# Substitutions in an antibody Fv against a WYL domain-containing protein

The binder, an antibody Fv, covers a surface made mostly of β-strands on its target, a WYL domain-containing protein. No binder described here has been made or tested; both structures and binding effects are predictions.

Target sequence: MLEKYVGQIVEIVYMDRKGKLSHRQIEVHRVQNGLIRATCLQTGQPRVFRLDHVLAWHPVTRTA

Starting design: VH: QVQLVQSGAEVKKPGASVKVSCKASGYTFTNDFINWMRQAPGQGLEWMGWIVTNNGKTKYADKFQGRVTFTLDTSISTAYMELSRLRSDDTAVYYCARYRFGLSFALGYWGQGTLVTVSS VL: DVVMTQSPLSLPVTLGQPASISCRSSQSLVDSNGITYLHWYLQKPGQSPQLLIYKVSNRASGVPDRFSGSGSGTDFTLKISRVEAEDVGVYYCMQSNVSSGTFGQGTKLEIK

This is the structural model for those sequences.
């Protein structure tokens, strides 16, 4: 599902390894082997997310 | 138009269970959080927990842990709340509500409420 | 769990006068991304609650600009610059950290 949004910005709800939830905007670069390589837009930093730890997601719609 | 429509009022005896339904329309149900709240007569709002419509993962407030179960039927876009071993102090209006991503998880859409009366 | 404390619990106000409602949390509501999940709801008599303010200071669609929210960390305020009759009801602050939710006790606004 997230694979089709490579190159796009997605809002996600992510569960970290301690079970804590966070809301993030990420720019998806690659989805491979159950991992999401992305840039976290709040920090501007690259980060790897586990696909199976994404509880909910919504593509961010940009209109010109 | 987003709507949450709940099942009708219920009257129960102590010790029974109740199951309230919350049918969603006007949006994609399977990528969302449905929250449950209740409000006893003359009292404030109390959060009971949520369910993730994408995978059925739940979080229950500690007060209700062990007595409440949230379930889904995604084929009819419906969430359910079942509360067991009812007591008179469970008499309340029960609400479902939807988090919206665009509002940073504010509860933007609420059901109309379901009165559950528990009396001996 | 996070405890949300509102004051006052009862707020009689003269029409046209300002009103202010305080909300305090037992811990900071700012997440690791700098987002503060503090919202305000109005429950008019006989109705379901409705979203008024989200993320501290953002008015929901259709909410008049006489409503404003402010605050940070643990201390938050909802203000009504000029109270109108339609503003009667119970106001709730809520933290809605995705992992849990908690409401304040409610503030009943009445016209005196």
């Amino acid at each position: 599902m997230l694979e089709k949004y490579v190159g796009q910005i997605v809002e996600i709800v992510y569960m970290d390894r301690k079970g804590k939830l966070s809301h993030r905007q990420i720019e998806v670069h690659r989805v491979q082997n159950g991992l999401i390589r992305a840039t976290c837009l709040q920090t501007g930093q690259p980060r790897v997310f586990r696909l199976d730890h994404v509880l909910a997601w919504h593509p961010v719609t940009r209109t010109a | 138009q987003v709507q949450l429509v709940q099942s009708g009022a219920e009257v129960k005896k102590p010790g029974a269970s109740v199951k309230v339904s919350c049918k969603a329309s006007g949006y994609t149900f399977t990528n969302d959080f449905i929250n449950w709240m209740r409000q006893a007569p003359g009292q404030g709002l109390e959060w009971m927990g949520w369910i993730v419509t994408n995978n059925g993962k739940t979080k229950y407030a500690d007060k209700f842990q062990g007595r409440v179960t949230f379930t889904l039927d995604t084929s009819i876009s419906t969430a359910y709340m079942e509360l067991s071993r009812l007591r008179s102090d469970d008499t309340a209006v029960y609400y479902c509500a939807r988090y919206r991503f665009g509002l940073s998880f504010a509860l933007g859409y609420w059901g109309q409420g379901t009165l559950v009366t528990v009396s001996s | 769990d996070v405890v949300m404390t509102q004051s006052p619990l009862s707020l009689p106000v003269t029409l046209g006068q300002p009103a202010s409602i305080s909300c305090r949390s037992s811990q900071s509501l700012v997440d690791s991304n700098g987002i503060t999940y503090l919202h305000w709801y109005l429950q008019k008599p006989g109705q379901s609650p409705q979203l008024l303010i989200y993320k501290v200071s953002n008015r929901a669609s259709g909410v008049p600009d006489r409503f404003s929210g402010s605050g940070s960390g643990t201390d938050f305020t909802l203000k009504i610059s000029r109270v109108e009759a339609e503003d009667v009801g119970v106001y709730y602050c809520m933290q809605s950290n995705v992992s849990s939710g908690t409401f304040g006790q409610g503030t009943k606004l009445e016209i005196k």

The prefixes H: and L: mark the binder's heavy and light chains, and target residues carry no prefix. Numbering is sequential along each chain.

In the starting model, H:Phe101 lies against Val13, Ala56, Trp57 and His58. H:Phe33 and H:Phe105 also meet Val13, while H:Val52 and H:Lys57 cover Leu55. H:Asn31 and L:Asn33 hydrogen-bond to the backbones of Trp57 and His23, respectively. Each variant is built from, and compared with, the working design, the best up to that point.

## Variant 1: L:p.Asn33His

When L:p.Asn33His is introduced into the starting design, predicted binding holds steady. In CDR-L1, histidine keeps the contact with Gln42 and reaches Arg24, but lacks the asparagine's hydrogen bond to the His23 backbone. The added packing may offset that loss. The substitution is not kept.

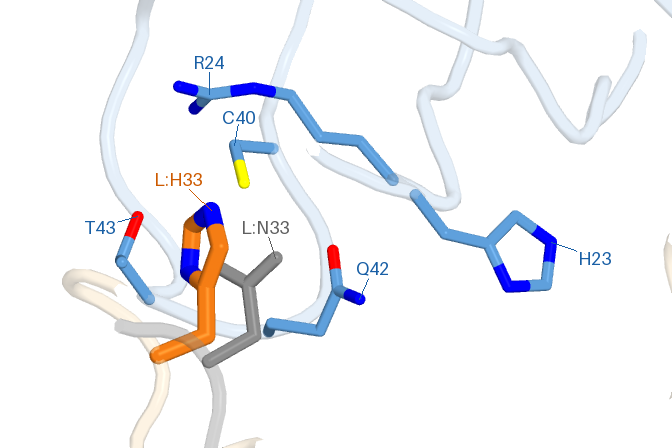
L:p.Asn33His, with the old side chain gray, the new one orange and target residues, including His23, Arg24 and Gln42, blue. In every panel, a dashed line is a polar contact in that particular model; the text counts only contacts that most of the models share.

## Variant 2: H:p.Asn55Phe

In the H:p.Asn55Phe variant, the modelled interaction is preserved. The CDR-H2 asparagine only grazes Leu55, and phenylalanine finds no lasting partner. Elsewhere, H:Asp32 and H:Arg98 gain hydrogen bonds to His58, and H:Asn31 now bonds to Trp57 backbone to backbone, while some packing on Val13 and Leu21 is lost. The working design is unchanged.

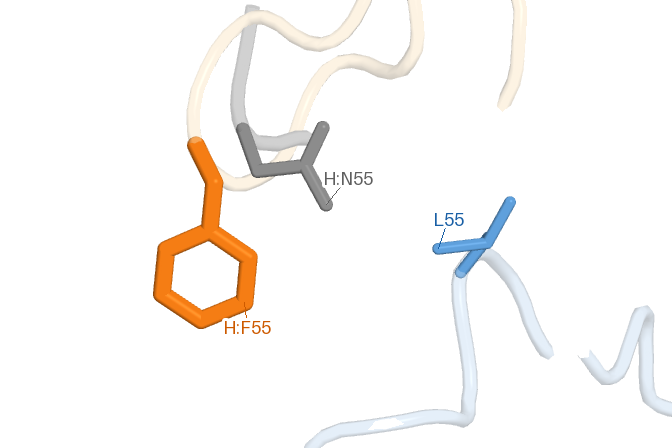
H:p.Asn55Phe beside target Leu55.

## Variant 3: L:p.Asn33Asp

The predicted binding verdict for L:p.Asn33Asp is steady. Aspartate loses the bond to the His23 backbone and only brushes Ser22 and Gln42. In possible compensation, H:Ser104 hydrogen-bonds to His23, L:Asp31 forms a salt bridge with Lys20, and L:Tyr37 meets Ser22. Asparagine stays, although both replacements suggest its bond is dispensable.

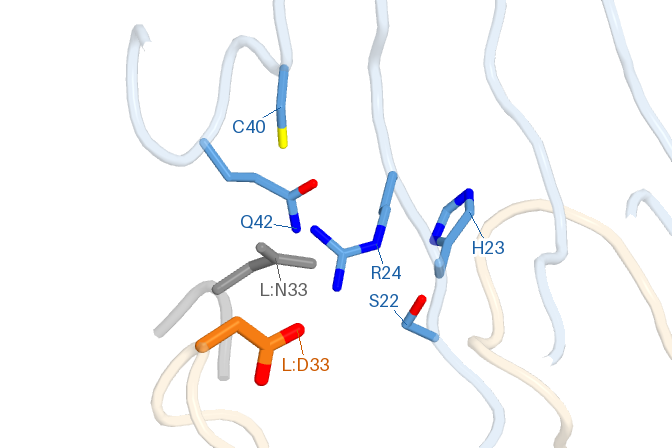
L:p.Asn33Asp near target Ser22, His23 and Gln42.

## Variant 4: H:p.Val52Ala

When H:p.Val52Ala enters the working design, computed binding stays level. Alanine gives up the valine's hydrophobic contact with Leu55, while nearby H:Asn54 gains a hydrogen bond to that residue's backbone, plausibly an even trade. Valine is retained.

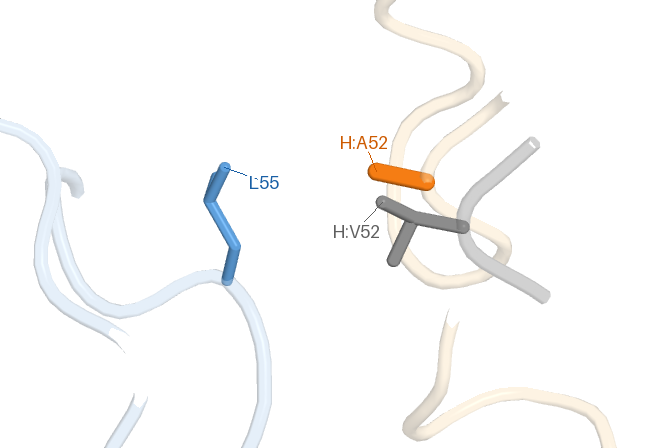
H:p.Val52Ala beside target Leu55.

## Variant 5: L:p.Ser99Asp

In the L:p.Ser99Asp variant, the predicted interaction is maintained. The CDR-L3 serine rests against Leu21, whereas aspartate, a poor chemical match for leucine, hardly reaches it. That contact seems to contribute little, and the substitution is dropped.

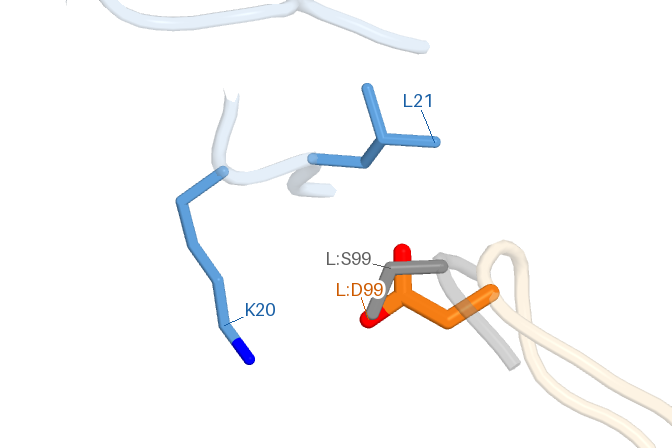
L:p.Ser99Asp with target Lys20 and Leu21.

## Variant 6: H:p.Phe101Gly + L:p.Ser99Gly

For H:p.Phe101Gly + L:p.Ser99Gly, the computed verdict is unchanged binding. Removing the CDR-H3 ring ends its contacts with Val13, Ala56, Trp57 and His58, and L:Gly99 only skims Gly19, Lys20 and Leu21. H:Leu103 gains contact with Glu11, but this scarcely explains why so large a loss is tolerated. Neither glycine is kept.

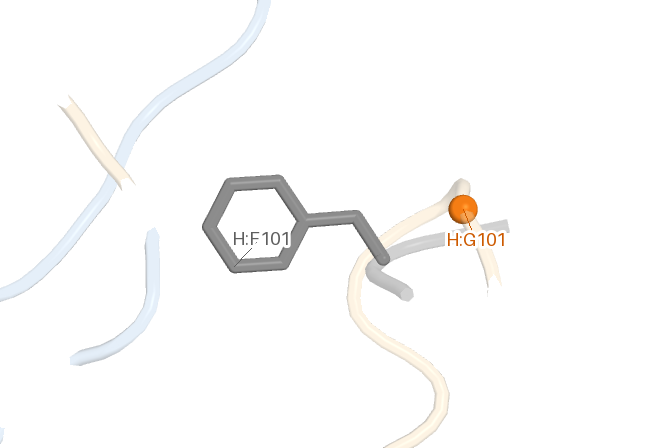
H:p.Phe101Gly, with the old binder laid onto the new pose and no target residue close enough to draw.

## Variant 7: H:p.Ser104Arg

When H:p.Ser104Arg is introduced, expected binding holds steady. Serine in CDR-H3 makes only marginal contact with His23; the longer, positive arginine lies against it and forms a salt bridge with Glu11. H:Asn31 also meets Ala56. The cost of desolvating the charges may cancel the gain, and serine stays.

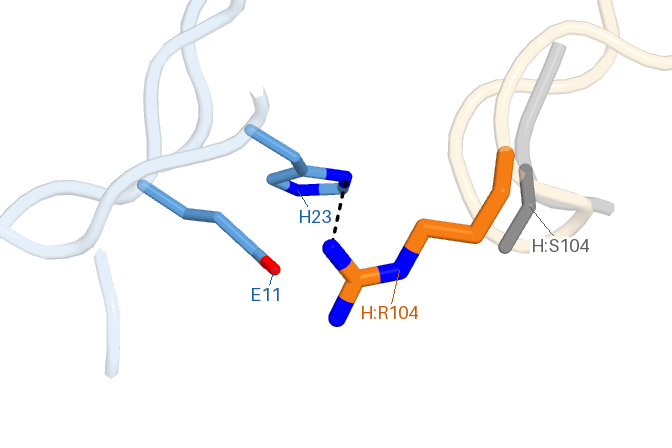
H:p.Ser104Arg with target Glu11 and His23, the old binder laid onto the new pose.

## Variant 8: H:p.Asn54Arg + H:p.Phe101Trp

In the H:p.Asn54Arg + H:p.Phe101Trp variant, the predicted interaction is strengthened. Tryptophan keeps all the phenylalanine's partners and extends to Glu11, which also gains a hydrogen bond from the H:Gly102 backbone. In CDR-H2, asparagine grazes Leu55, and arginine just as lightly touches Val54, Leu55 and Trp57. L:Ser99 loses Leu21.

The broader ring and the backbone bond are plausible contributors, but neither substitution can be credited alone. Both pass into the working design.

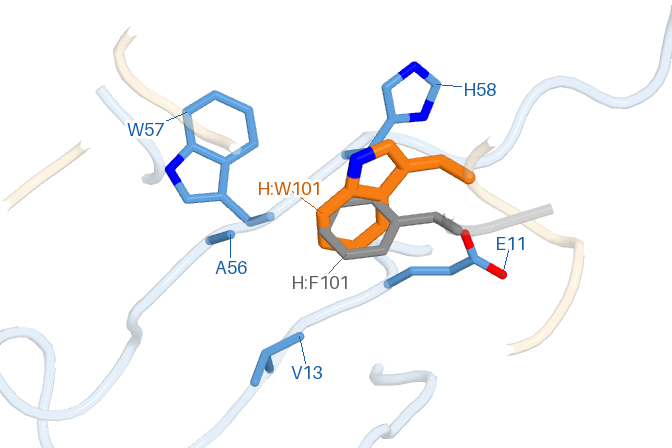
H:p.Phe101Trp among target Glu11, Val13, Ala56, Trp57 and His58.

## Variant 9: L:p.Val98Phe

The modelled binding verdict for L:p.Val98Phe is steady. The CDR-L3 valine contacts Leu21, while phenylalanine lies against Lys20 instead. The larger side chain apparently just exchanges one partner for another, and it is not adopted.

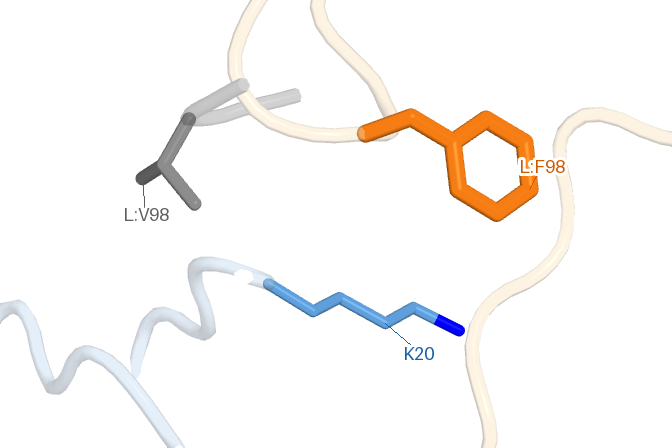
L:p.Val98Phe beside target Lys20, the old binder laid onto the new pose.

## Variant 10: H:p.Trp101Gly

When H:p.Trp101Gly is made in the working design, predicted binding stays about the same. The ring's contacts vanish and the pose shifts. H:Leu103 takes over the backbone bond to Glu11 from H:Gly102 and settles against Glu11 and Ile12. As in variant 6, the loop seems able to compensate, which cautions against crediting variant 8 to tryptophan alone. H:Trp101 remains.

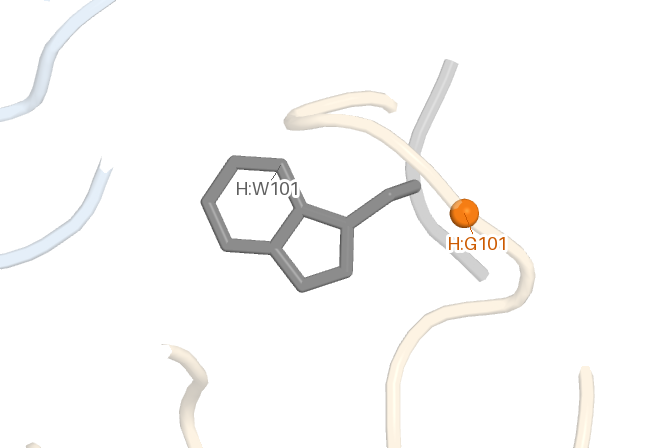
H:p.Trp101Gly, with the old binder laid onto the new pose and no target residue near enough to show.

## Variant 11: H:p.Gly102Pro

In the H:p.Gly102Pro variant, the computed interaction is greatly strengthened. Proline has no amide hydrogen to donate and only brushes Glu11, and the backbone bond to that residue passes from H:Gly102 to H:Leu103. H:Arg54 and H:Lys57 close onto Leu55, while H:Trp101 loses Val13 and Trp57, and H:Phe105 loses Val13.

The same bond transfer brings no gain in variant 10, so proline may act by stiffening CDR-H3 in a suitable shape. It joins the working design.

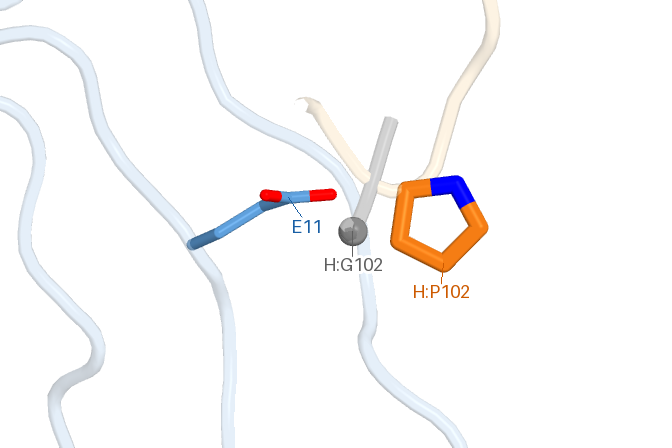
H:p.Gly102Pro beside target Glu11.

## Variant 12: H:p.Phe33His + H:p.Val52Tyr

For H:p.Phe33His + H:p.Val52Tyr, the predicted verdict is much weaker binding. In the working design, H:Phe33 of CDR-H1 covers Val13 and Ala56, and H:Val52 meets Leu55. The variant cannot be placed reliably on the target, so its contacts are unknown. A polar histidine on a hydrophobic patch, a crowding tyrosine, or both could be responsible. The pair is discarded.

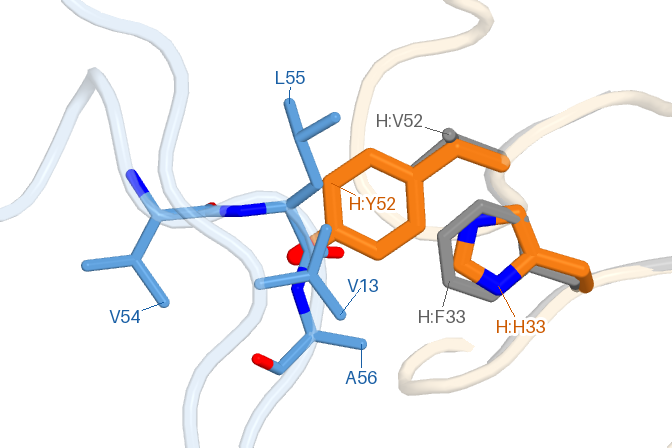
H:p.Phe33His + H:p.Val52Tyr laid onto the earlier design's pose, with target Val13, Val54, Leu55 and Ala56.

## Variant 13: H:p.Phe105Tyr

When H:p.Phe105Tyr is introduced, modelled binding declines sharply. Either ring at this CDR-H3 position contacts His23, but with tyrosine, H:Asn31 loses its hydrogen bonds to the Trp57 backbone and to His58. The added hydroxyl may disturb how the Fv sits, though the local contacts do not show how. Phenylalanine stays.

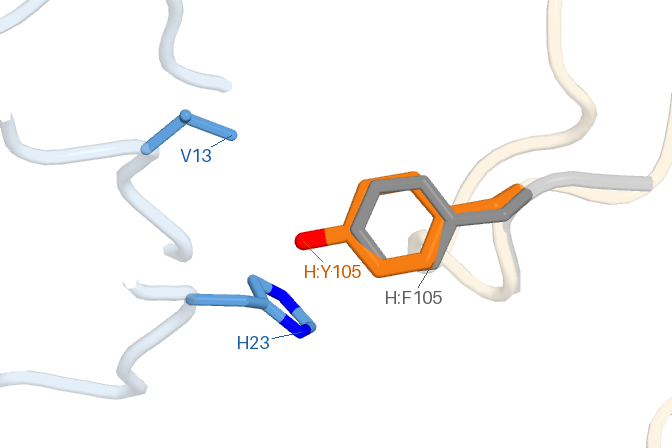
H:p.Phe105Tyr with target Val13 and His23.

## Variant 14: L:p.Val98Phe

In the L:p.Val98Phe variant, now built with H:Pro102 present, the predicted interaction is strengthened. Valine reaches only Leu21, whereas phenylalanine spans Val13, Leu21, Ser22 and His23. H:Asn31 gains Ala56 as H:Phe33 loses it; H:Lys57 leaves Leu55, and H:Phe105 leaves His23.

The same substitution is neutral in variant 9, and the backgrounds differ only by the proline. This suggests that the shape of CDR-H3 governs whether the ring can reach this partly hydrophobic patch. The substitution is carried forward.

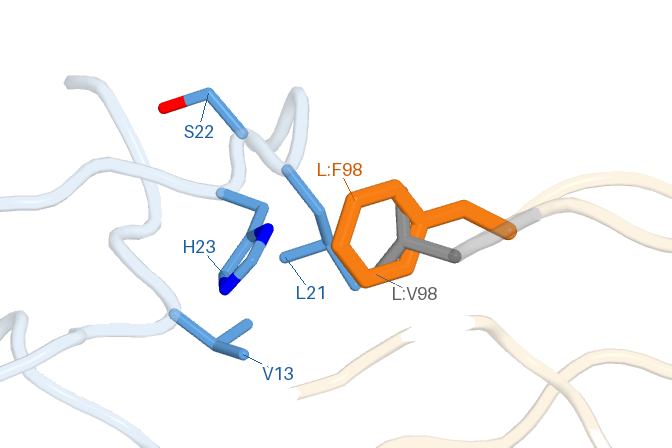
L:p.Val98Phe among target Val13, Leu21, Ser22 and His23.

## Variant 15: H:p.Val52Leu + L:p.Phe98Tyr

The computed binding verdict for H:p.Val52Leu + L:p.Phe98Tyr is far worse. Leucine contacts Leu55 as valine does. Tyrosine still lies against Leu21 and Ser22, but trades packing with Val13 and His23 for hydrogen bonds to His23 and to the backbones of Ser22 and His23. H:Trp101 also gains a bond to His58.

The new bonds may not repay the lost packing and the desolvation of a hydroxyl, but the leucine's bulk could also be at fault. Neither substitution is kept.

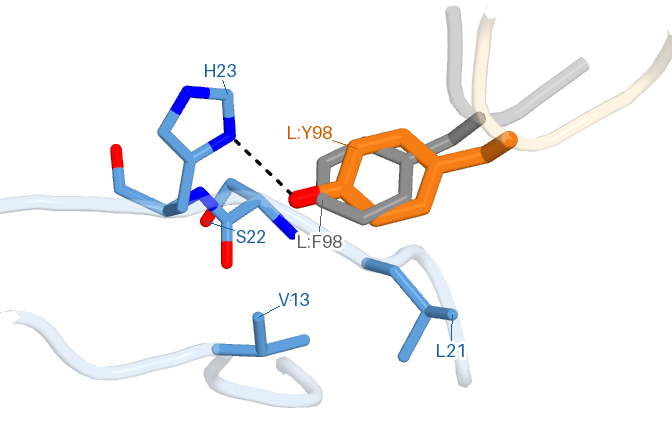
L:p.Phe98Tyr among target Val13, Leu21, Ser22 and His23.

## Final design: H:p.Asn54Arg + H:p.Phe101Trp + H:p.Gly102Pro + L:p.Val98Phe

Variant 14 is the best overall. It is predicted to bind far better than the starting design, and its interface is modelled with confidence.

Final sequence: VH: QVQLVQSGAEVKKPGASVKVSCKASGYTFTNDFINWMRQAPGQGLEWMGWIVTRNGKTKYADKFQGRVTFTLDTSISTAYMELSRLRSDDTAVYYCARYRWPLSFALGYWGQGTLVTVSS VL: DVVMTQSPLSLPVTLGQPASISCRSSQSLVDSNGITYLHWYLQKPGQSPQLLIYKVSNRASGVPDRFSGSGSGTDFTLKISRVEAEDVGVYYCMQSNFSSGTFGQGTKLEIK

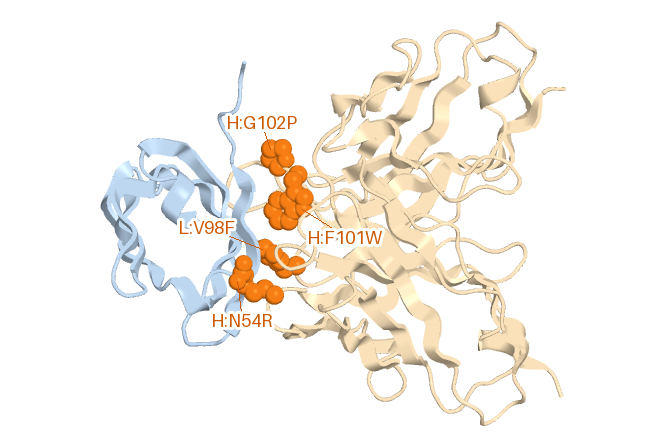
The whole final complex, with the target pale blue, the binder pale orange and side chains that differ from the start as orange spheres.

## What the target wants from a binder

The predictions favor nonpolar cover over the exposed strands. L:Phe98 spans Val13, Leu21, Ser22 and His23, supported by H:Phe33 on Val13, H:Trp50 on Leu21, and H:Lys57 on Met15 and Leu21. H:Val52 and H:Arg54 cover Leu55. H:Trp101 lies across Glu11, Val13, Ala56 and His58, although glycine is tolerated there in the designs lacking H:Pro102.

They also favor proline at H:102, presumably for rigidity, and hydrogen bonds involving backbone, from H:Leu103 to Glu11 and from H:Asn31 to Trp57 and His58. The benefit of phenylalanine at L:98 appears only with that proline in place.

The predictions disfavor tyrosine at H:105, histidine at H:33 paired with tyrosine at H:52, and tyrosine at L:98 paired with leucine at H:52. Each case makes a phenylalanine near Val13 more polar, although only the first isolates that change. The substitutions tried at L:33, L:99, H:55 and H:104 bring no predicted gain, even with a new salt bridge. On this surface, the models favor keeping the central rings nonpolar over adding polar contacts.